Side-chain recognition between a nanobody and a VHL beta domain protein

The target is the von Hippel-Lindau disease tumour suppressor beta domain-containing protein from Cyanophyceae.

Target sequence: MSLKNCFWTSAVILGTFATLMPVPVLAQKKHPAEEIGIRSVNGNLSTSITFVNNRQQIVKVQWLDYRGKRKFYKTLSPSEQYDQQTYLTHPWLITDTSNNSLYLFFPDAQPRTIEIQ

Starting nanobody, numbered sequentially along the chain: QVQLQESGGGLVQAGGSLRLSCTYSGQTSSIYYLGWFRQAPGKERETVATIQVKYGIPQYADAVKGRFTISRDNAKDTVYLEMNSLKPEDTAVYYCASLNQISEGIYTRNWGQGTQVTVSS

Every structure and outcome here is a computed prediction, and nothing has been measured.

Against the target, E104L/R109P makes for an essentially unchanged binder in the prediction, and the starting design remains the running best. Both CDR3 substitutions remove a salt bridge, one to target R112 and the other to target E35. The leucine still rests on target F105, while the proline keeps target P32 but loses I36. New hydrogen bonds, from binder T47 to the target I36 backbone and from the binder G105 backbone to target H31, may offset these losses.

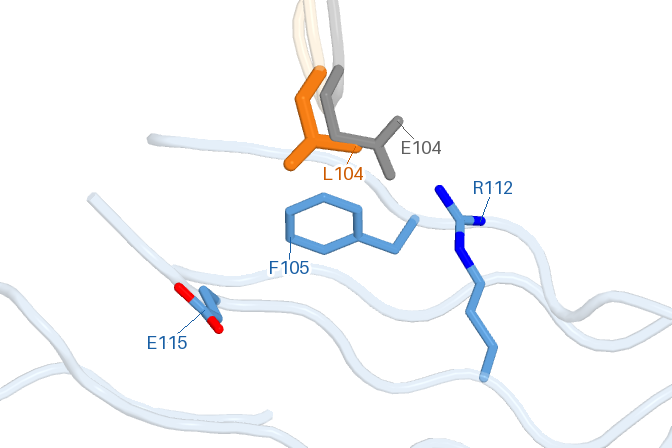
E104L is shown with target F105, R112 and E115, with the old side chain gray, the new one orange and target residues blue. In every panel, a dashed line is a polar contact in that particular model; only those that persist from model to model count as bonds in the text.

The bottom line on L99D/I106L is much poorer predicted binding, and the pair is dropped. In CDR3, L99 lies against target P32, A33 and I36, and I106 against target Y103. The candidate has no reliable docked position. A carboxylate on a nonpolar patch is the likelier cause, since it must shed water without gaining a partner, but the two effects are not separated.

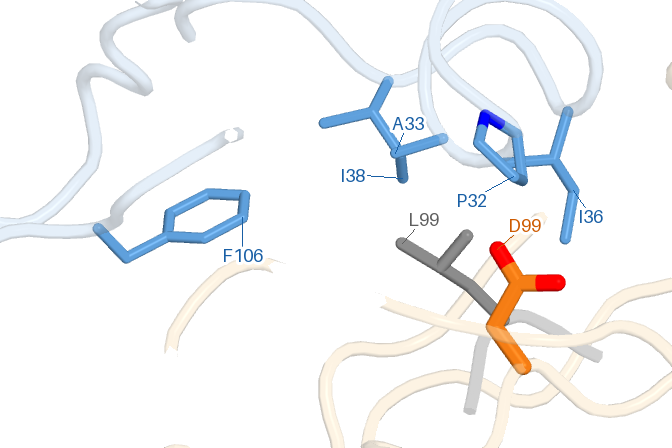
L99D is shown with target P32, A33, I36, I38 and F106.

Y33V/R109A, compared with the running best, is predicted to enhance affinity, and it becomes the new running best. In CDR1, valine retains the contact with target I38 but gives up the tyrosine's contact with F106. Alanine at binder position 109 only grazes target P32 and I36 and cannot pair with E35. The hydrogen bonds from binder T47 and G105 seen in the first candidate appear again. Both candidates remove the arginine, which suggests that its bulk hinders a close fit, although the gain cannot be assigned to either substitution.

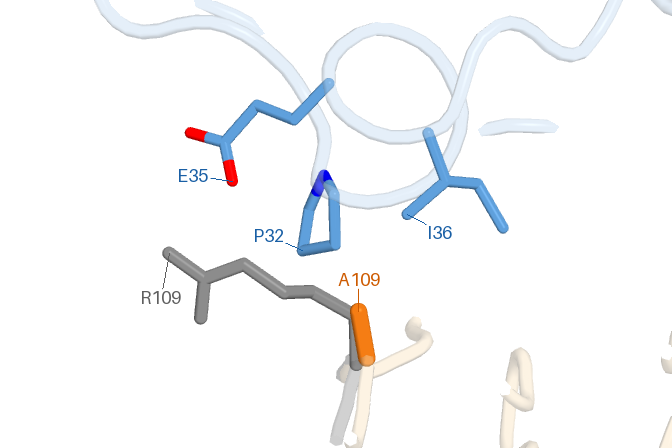
R109A is shown with target P32, E35 and I36.

Binding of the target after Y32F/L99Q is predicted to deteriorate sharply, and neither substitution is kept. Binder Y32, in CDR1, leans on target F106, which L99 now also reaches. No trustworthy pose emerges for the candidate. Phenylalanine preserves the ring, whereas glutamine brings a polar amide to a hydrophobic site, so the latter is the stronger suspect.

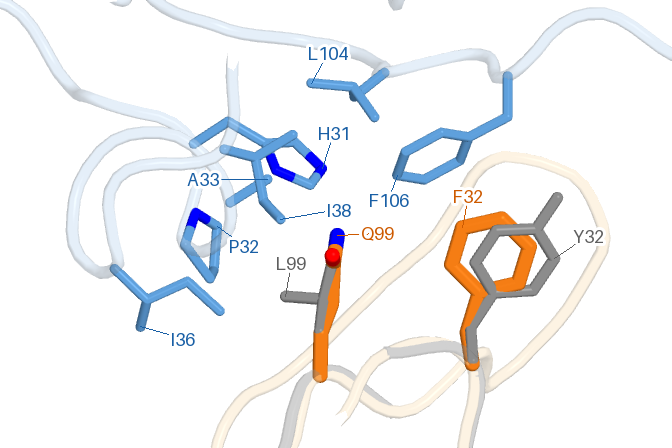
L99Q and Y32F, laid onto the earlier design's pose, are shown with target H31, P32, A33, I36, I38, L104 and F106.

Applied to the running best, Y32V/Y55F strongly disfavors predicted binding and is set aside. Valine at binder position 32 finds no lasting contact. In CDR2, Y55 touches target L88 and A109 and hydrogen-bonds to the A109 backbone, while phenylalanine, lacking the hydroxyl, lies on target L88 and T89 instead. The salt bridge between binder K54 and target D108 disappears, as do the T47 hydrogen bond and the contact of binder I57 with target T89. Such scattered losses suggest that the whole binder has shifted.

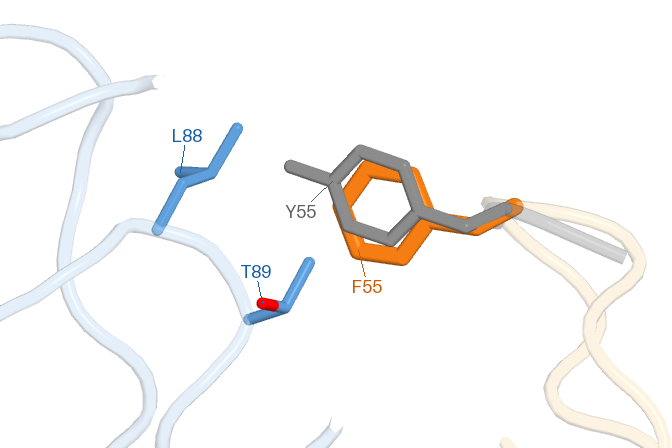
Y55F is shown with target L88 and T89, with the old binder laid onto the new pose.

Against the target, Q59I/Y107H makes for a worse binder in the model and is not retained. Isoleucine in CDR2 touches target V41 just as glutamine does. In CDR3, Y107 spans target H31, L104 and F106; histidine keeps the first two and adds a hydrogen bond to H31, but misses F106. The smaller, more polar ring plausibly covers this surface less well, though the isoleucine may contribute.

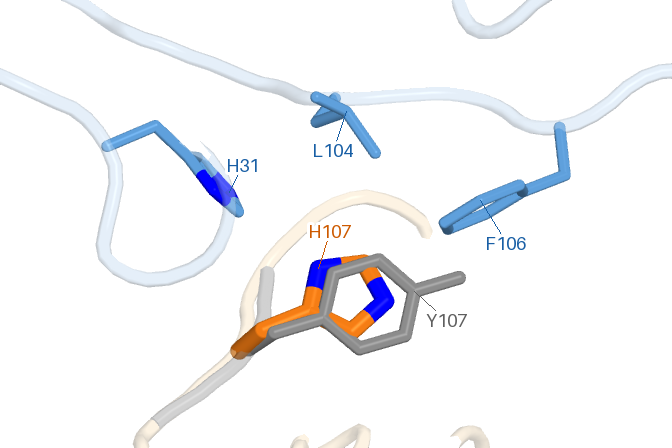
Y107H is shown with target H31, L104 and F106.

For L99P/E104Y, the bottom line is far poorer predicted binding, so the running best stands. Proline touches target A33, I36 and I38 but loses P32 and F106. Tyrosine stays on target F105 and exchanges the R112 salt bridge for a hydrogen bond to the target E115 backbone. The backbone hydrogen bonds from binder Y60 to target R39 and from binder G105 to target H31 also vanish. Proline restricts the main chain and may distort the base of CDR3.

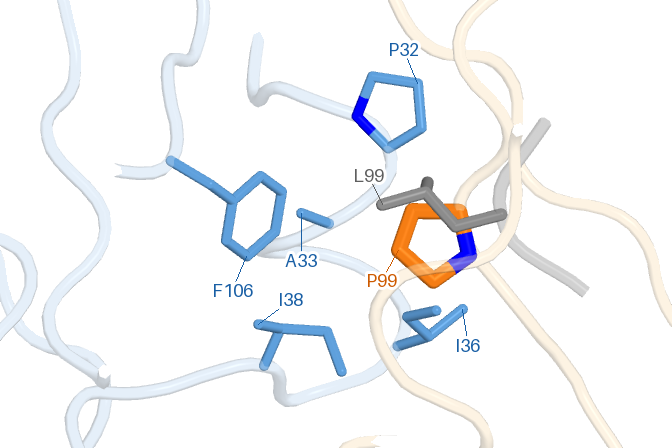
L99P is shown with target P32, A33, I36, I38 and F106.

G105K, compared with the running best, is predicted to reduce affinity greatly and is discarded. This CDR3 glycine uses its backbone to hydrogen-bond with target H31 and with the backbone of target L104, a strand residue. Lysine loses both bonds, instead touching target Y103 and bonding to the Q117 backbone. The binder repositions, making a few new contacts but losing those of binder I57 and Y60 with target T89 and R39. Close backbone pairing here probably leaves little room for a side chain.

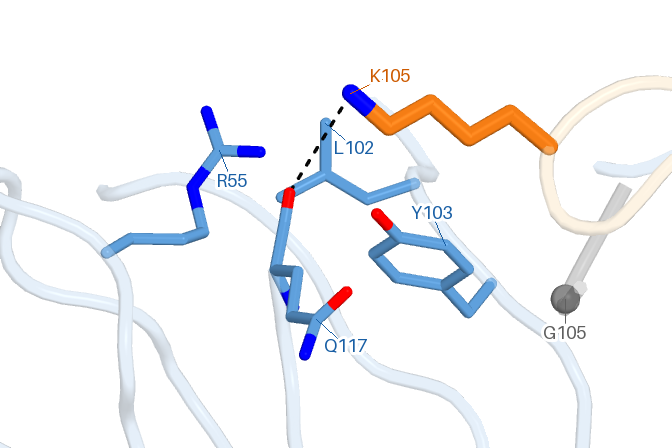
G105K is shown with target R55, L102, Y103 and Q117, with the old binder laid onto the new pose.

Modelled binding after L99D/G105Y deteriorates severely, and the candidate goes no further. The model cannot place it with confidence. Aspartate again replaces the leucine on the nonpolar patch, and a large ring replaces the glycine beside the target strand. Either change could plausibly be enough.

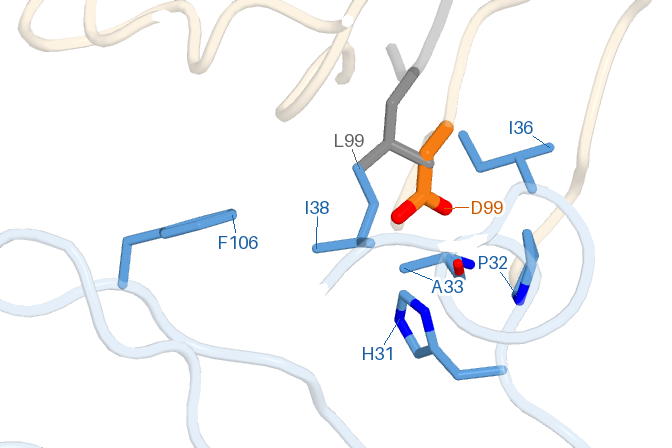
L99D is shown with target H31, P32, A33, I36, I38 and F106.

Applied alone to the running best, Y55F disfavors binding in the prediction and is left behind. The ring still meets target L88, but both the packing and the hydrogen bond with target A109 are gone. Farther away, binder L99 loses target F106 and binder G105 loses target H31. Because only a hydroxyl has been removed, that group appears to help seat the binder. The earlier Y32V/Y55F loss is larger, so the valine probably adds a cost there.

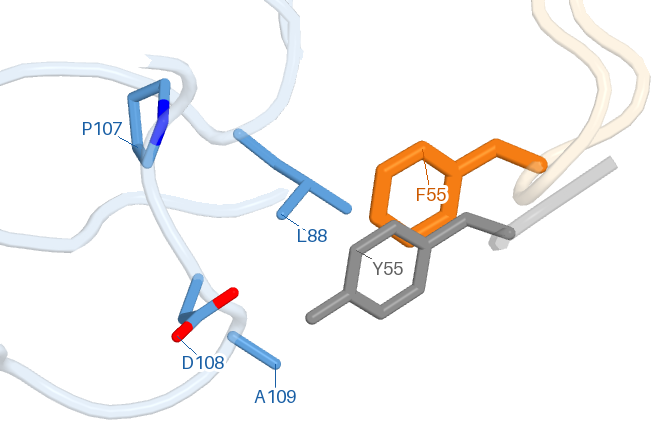
Y55F is shown with target L88, P107, D108 and A109.

Against the target, V33N/L99V makes for a much worse predicted binder and is not adopted. Asparagine still touches target I38, but offers a polar group to a hydrocarbon side chain. Valine at binder position 99 reaches target I36 and I38 while losing P32, A33 and F106. Both changes plausibly weaken the same hydrophobic cluster.

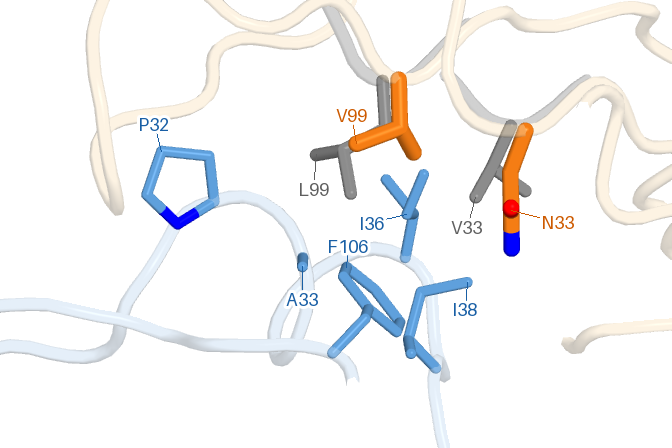
L99V and V33N are shown with target P32, A33, I36, I38 and F106.

The bottom line on L99I is poorer computed binding, and leucine stays. Of the leucine's four target partners, isoleucine retains only I36. The two residues are equal in size and similarly hydrophobic, but isoleucine branches nearer the backbone, so shape appears to matter here as well as chemistry.

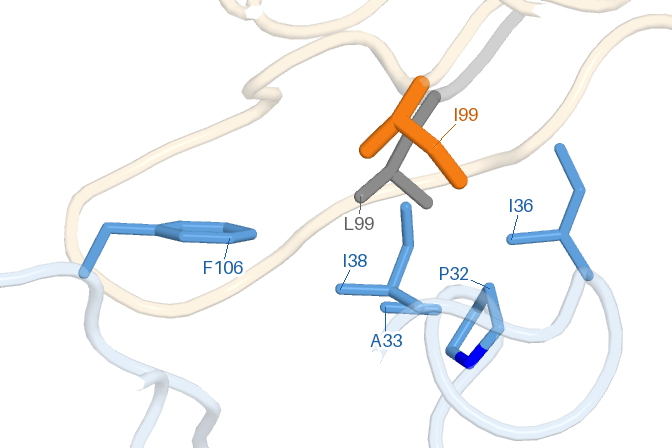
L99I is shown with target P32, A33, I36, I38 and F106.

Y32S/A109V, compared with the running best, is predicted to enhance affinity and takes its place. Serine gives up the contact with target F106 and makes no stable new one. Valine at binder position 109 packs against target P32 and I36, which alanine only brushes. A compact nonpolar group filling that gap is the likely benefit, though it is not tested alone. The ring at binder position 32 is evidently dispensable in this combination.

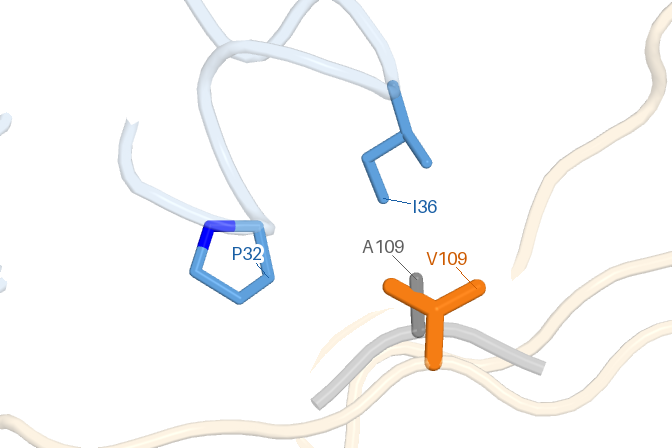
Binder A109V is shown with target P32 and I36.

Binding after Y55R is predicted to deteriorate, and tyrosine is retained. Arginine keeps target L88 but, despite its hydrogen-bond donors, loses target A109 and the bond to its backbone. Binder I57 also leaves target L88, and binder L99 leaves target F106. As the phenylalanine result suggests, this site seems to need a donor held in place by a rigid ring.

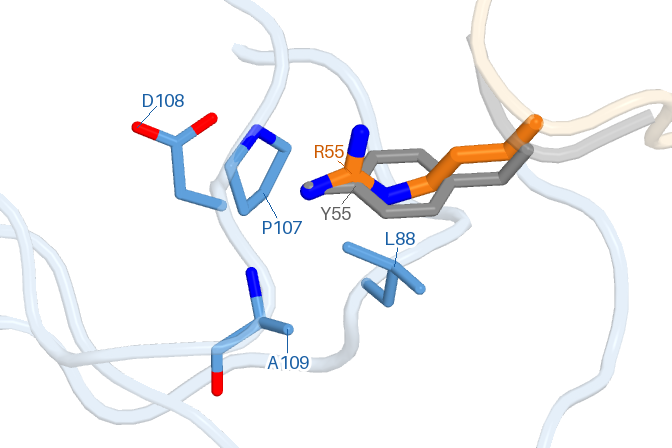
Y55R is shown with target L88, P107, D108 and A109.

Applied to the running best, L99E/G105R heavily disfavors predicted binding and is abandoned. No dependable complex is obtained, so there are no new contacts to read. The result fits the earlier pattern, with a charge on the nonpolar patch and a long side chain where glycine pairs with the target backbone.

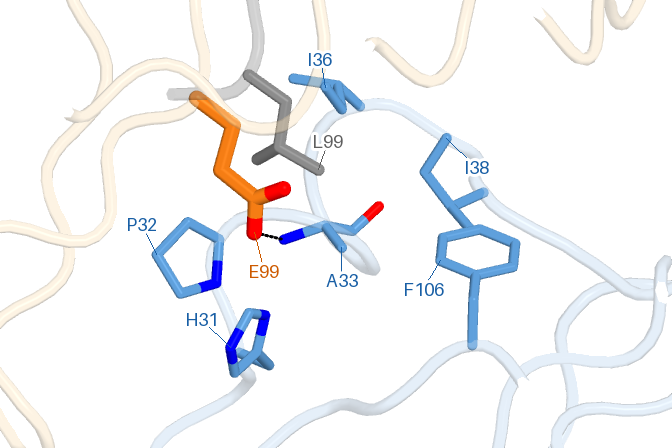
L99E is shown with target H31, P32, A33, I36, I38 and F106.

Against the target, Q59L makes for a comparable binder in the model, and the running best is unchanged. By this stage the glutamine hydrogen-bonds to the backbone of target G37 and R39 and packs against R39 and V41. Leucine keeps only the packing. Those bonds may add little net benefit, perhaps because an amide can bond about as well to water.

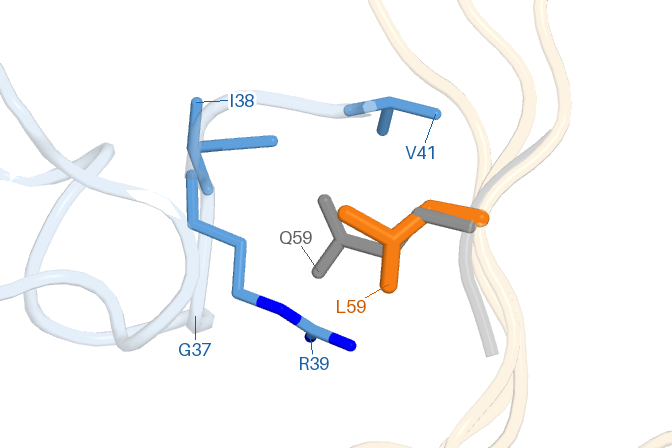
Q59L is shown with target G37, I38, R39 and V41.

For Y107I, the bottom line is poorer predicted binding, and it is not carried forward. Isoleucine holds on to target H31 but loses L104 and F106. Binder V33 and Q52 pick up target F106, while binder L99 slides from target P32 and F106 toward I38. Taken with the histidine candidate, this suggests that a broad aromatic ring is needed to span the site.

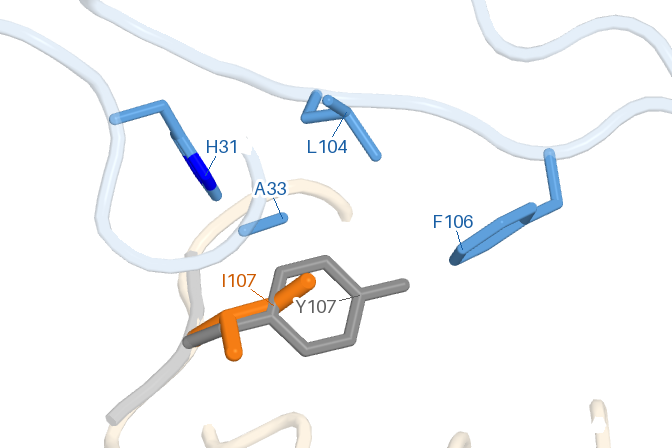
Y107I is shown with target H31, A33, L104 and F106.

L99A, compared with the running best, is predicted to reduce affinity and is also set aside. The methyl group reaches only target I36, and binder T47, V109 and W111 all lose their contacts with that residue. Binder V33 and Q52 again meet target F106, apparently without making up the loss. The leucine thus seems to support its neighbors' contacts as well as its own.

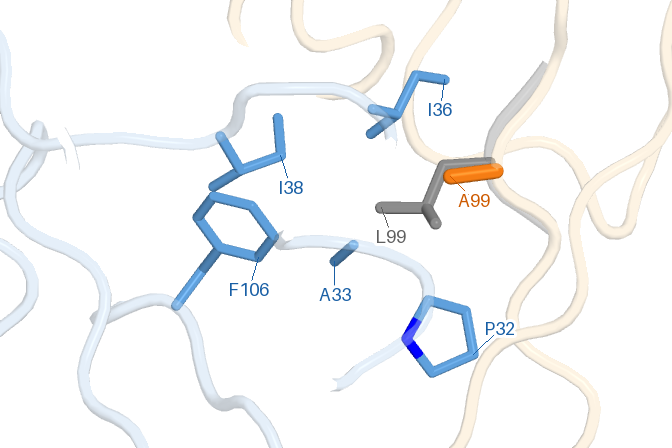
L99A is shown with target P32, A33, I36, I38 and F106.

Binding of the target after P58T is predicted to improve, and this candidate becomes the running best. Both proline and threonine at this CDR2 position hardly touch target V41, so direct contacts do not explain the gain. Binder Q52 newly packs against target F106, this time with the L99 contacts intact. Removing proline may let the loop settle differently.

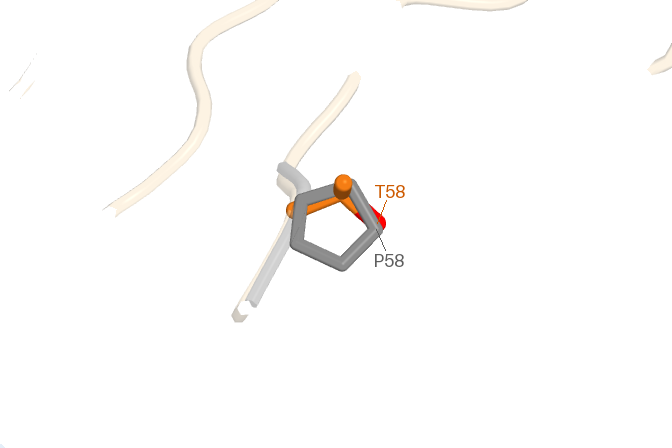
P58T is shown with no target residue close enough to be drawn.

This last candidate is the best overall. It differs from the start by Y32S/Y33V/P58T/R109V, has a confidently modelled interface and is predicted to bind far better.

Final sequence: QVQLQESGGGLVQAGGSLRLSCTYSGQTSSISVLGWFRQAPGKERETVATIQVKYGITQYADAVKGRFTISRDNAKDTVYLEMNSLKPEDTAVYYCASLNQISEGIYTVNWGQGTQVTVSS

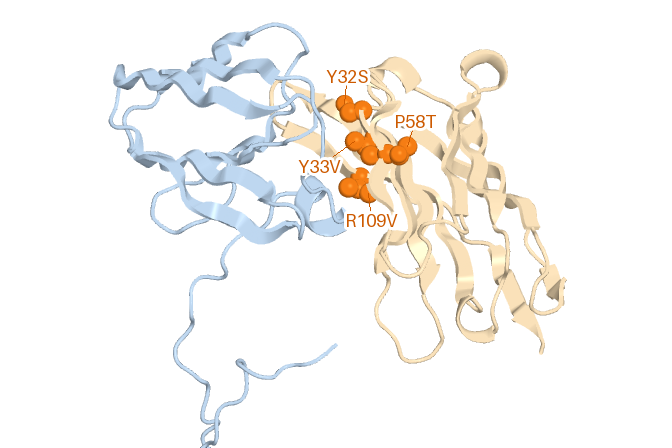
The whole final complex is shown with the target pale blue, the binder pale orange and the side chains that differ from the start as orange spheres.

The predictions favor a binder that closely covers the nonpolar surface formed by target P32, A33, I36, I38 and F106. Leucine at binder position 99 is central, supported by valines at 33 and 109 and by framework F37 and W111. Along the target strand, they favor glycine at binder position 105 for backbone pairing and tyrosine at 107 to span target H31, L104 and F106. In CDR2, they favor tyrosine at 55, bonded to the target A109 backbone, and threonine over proline at 58.

Binder position 59 accepts glutamine or leucine, and the salt bridges from binder E104 and R109 appear expendable. The predictions argue against charged, polar, shorter or differently branched residues at binder position 99, bulky side chains at 105, replacing the ring at 107 and losing the hydroxyl at 55.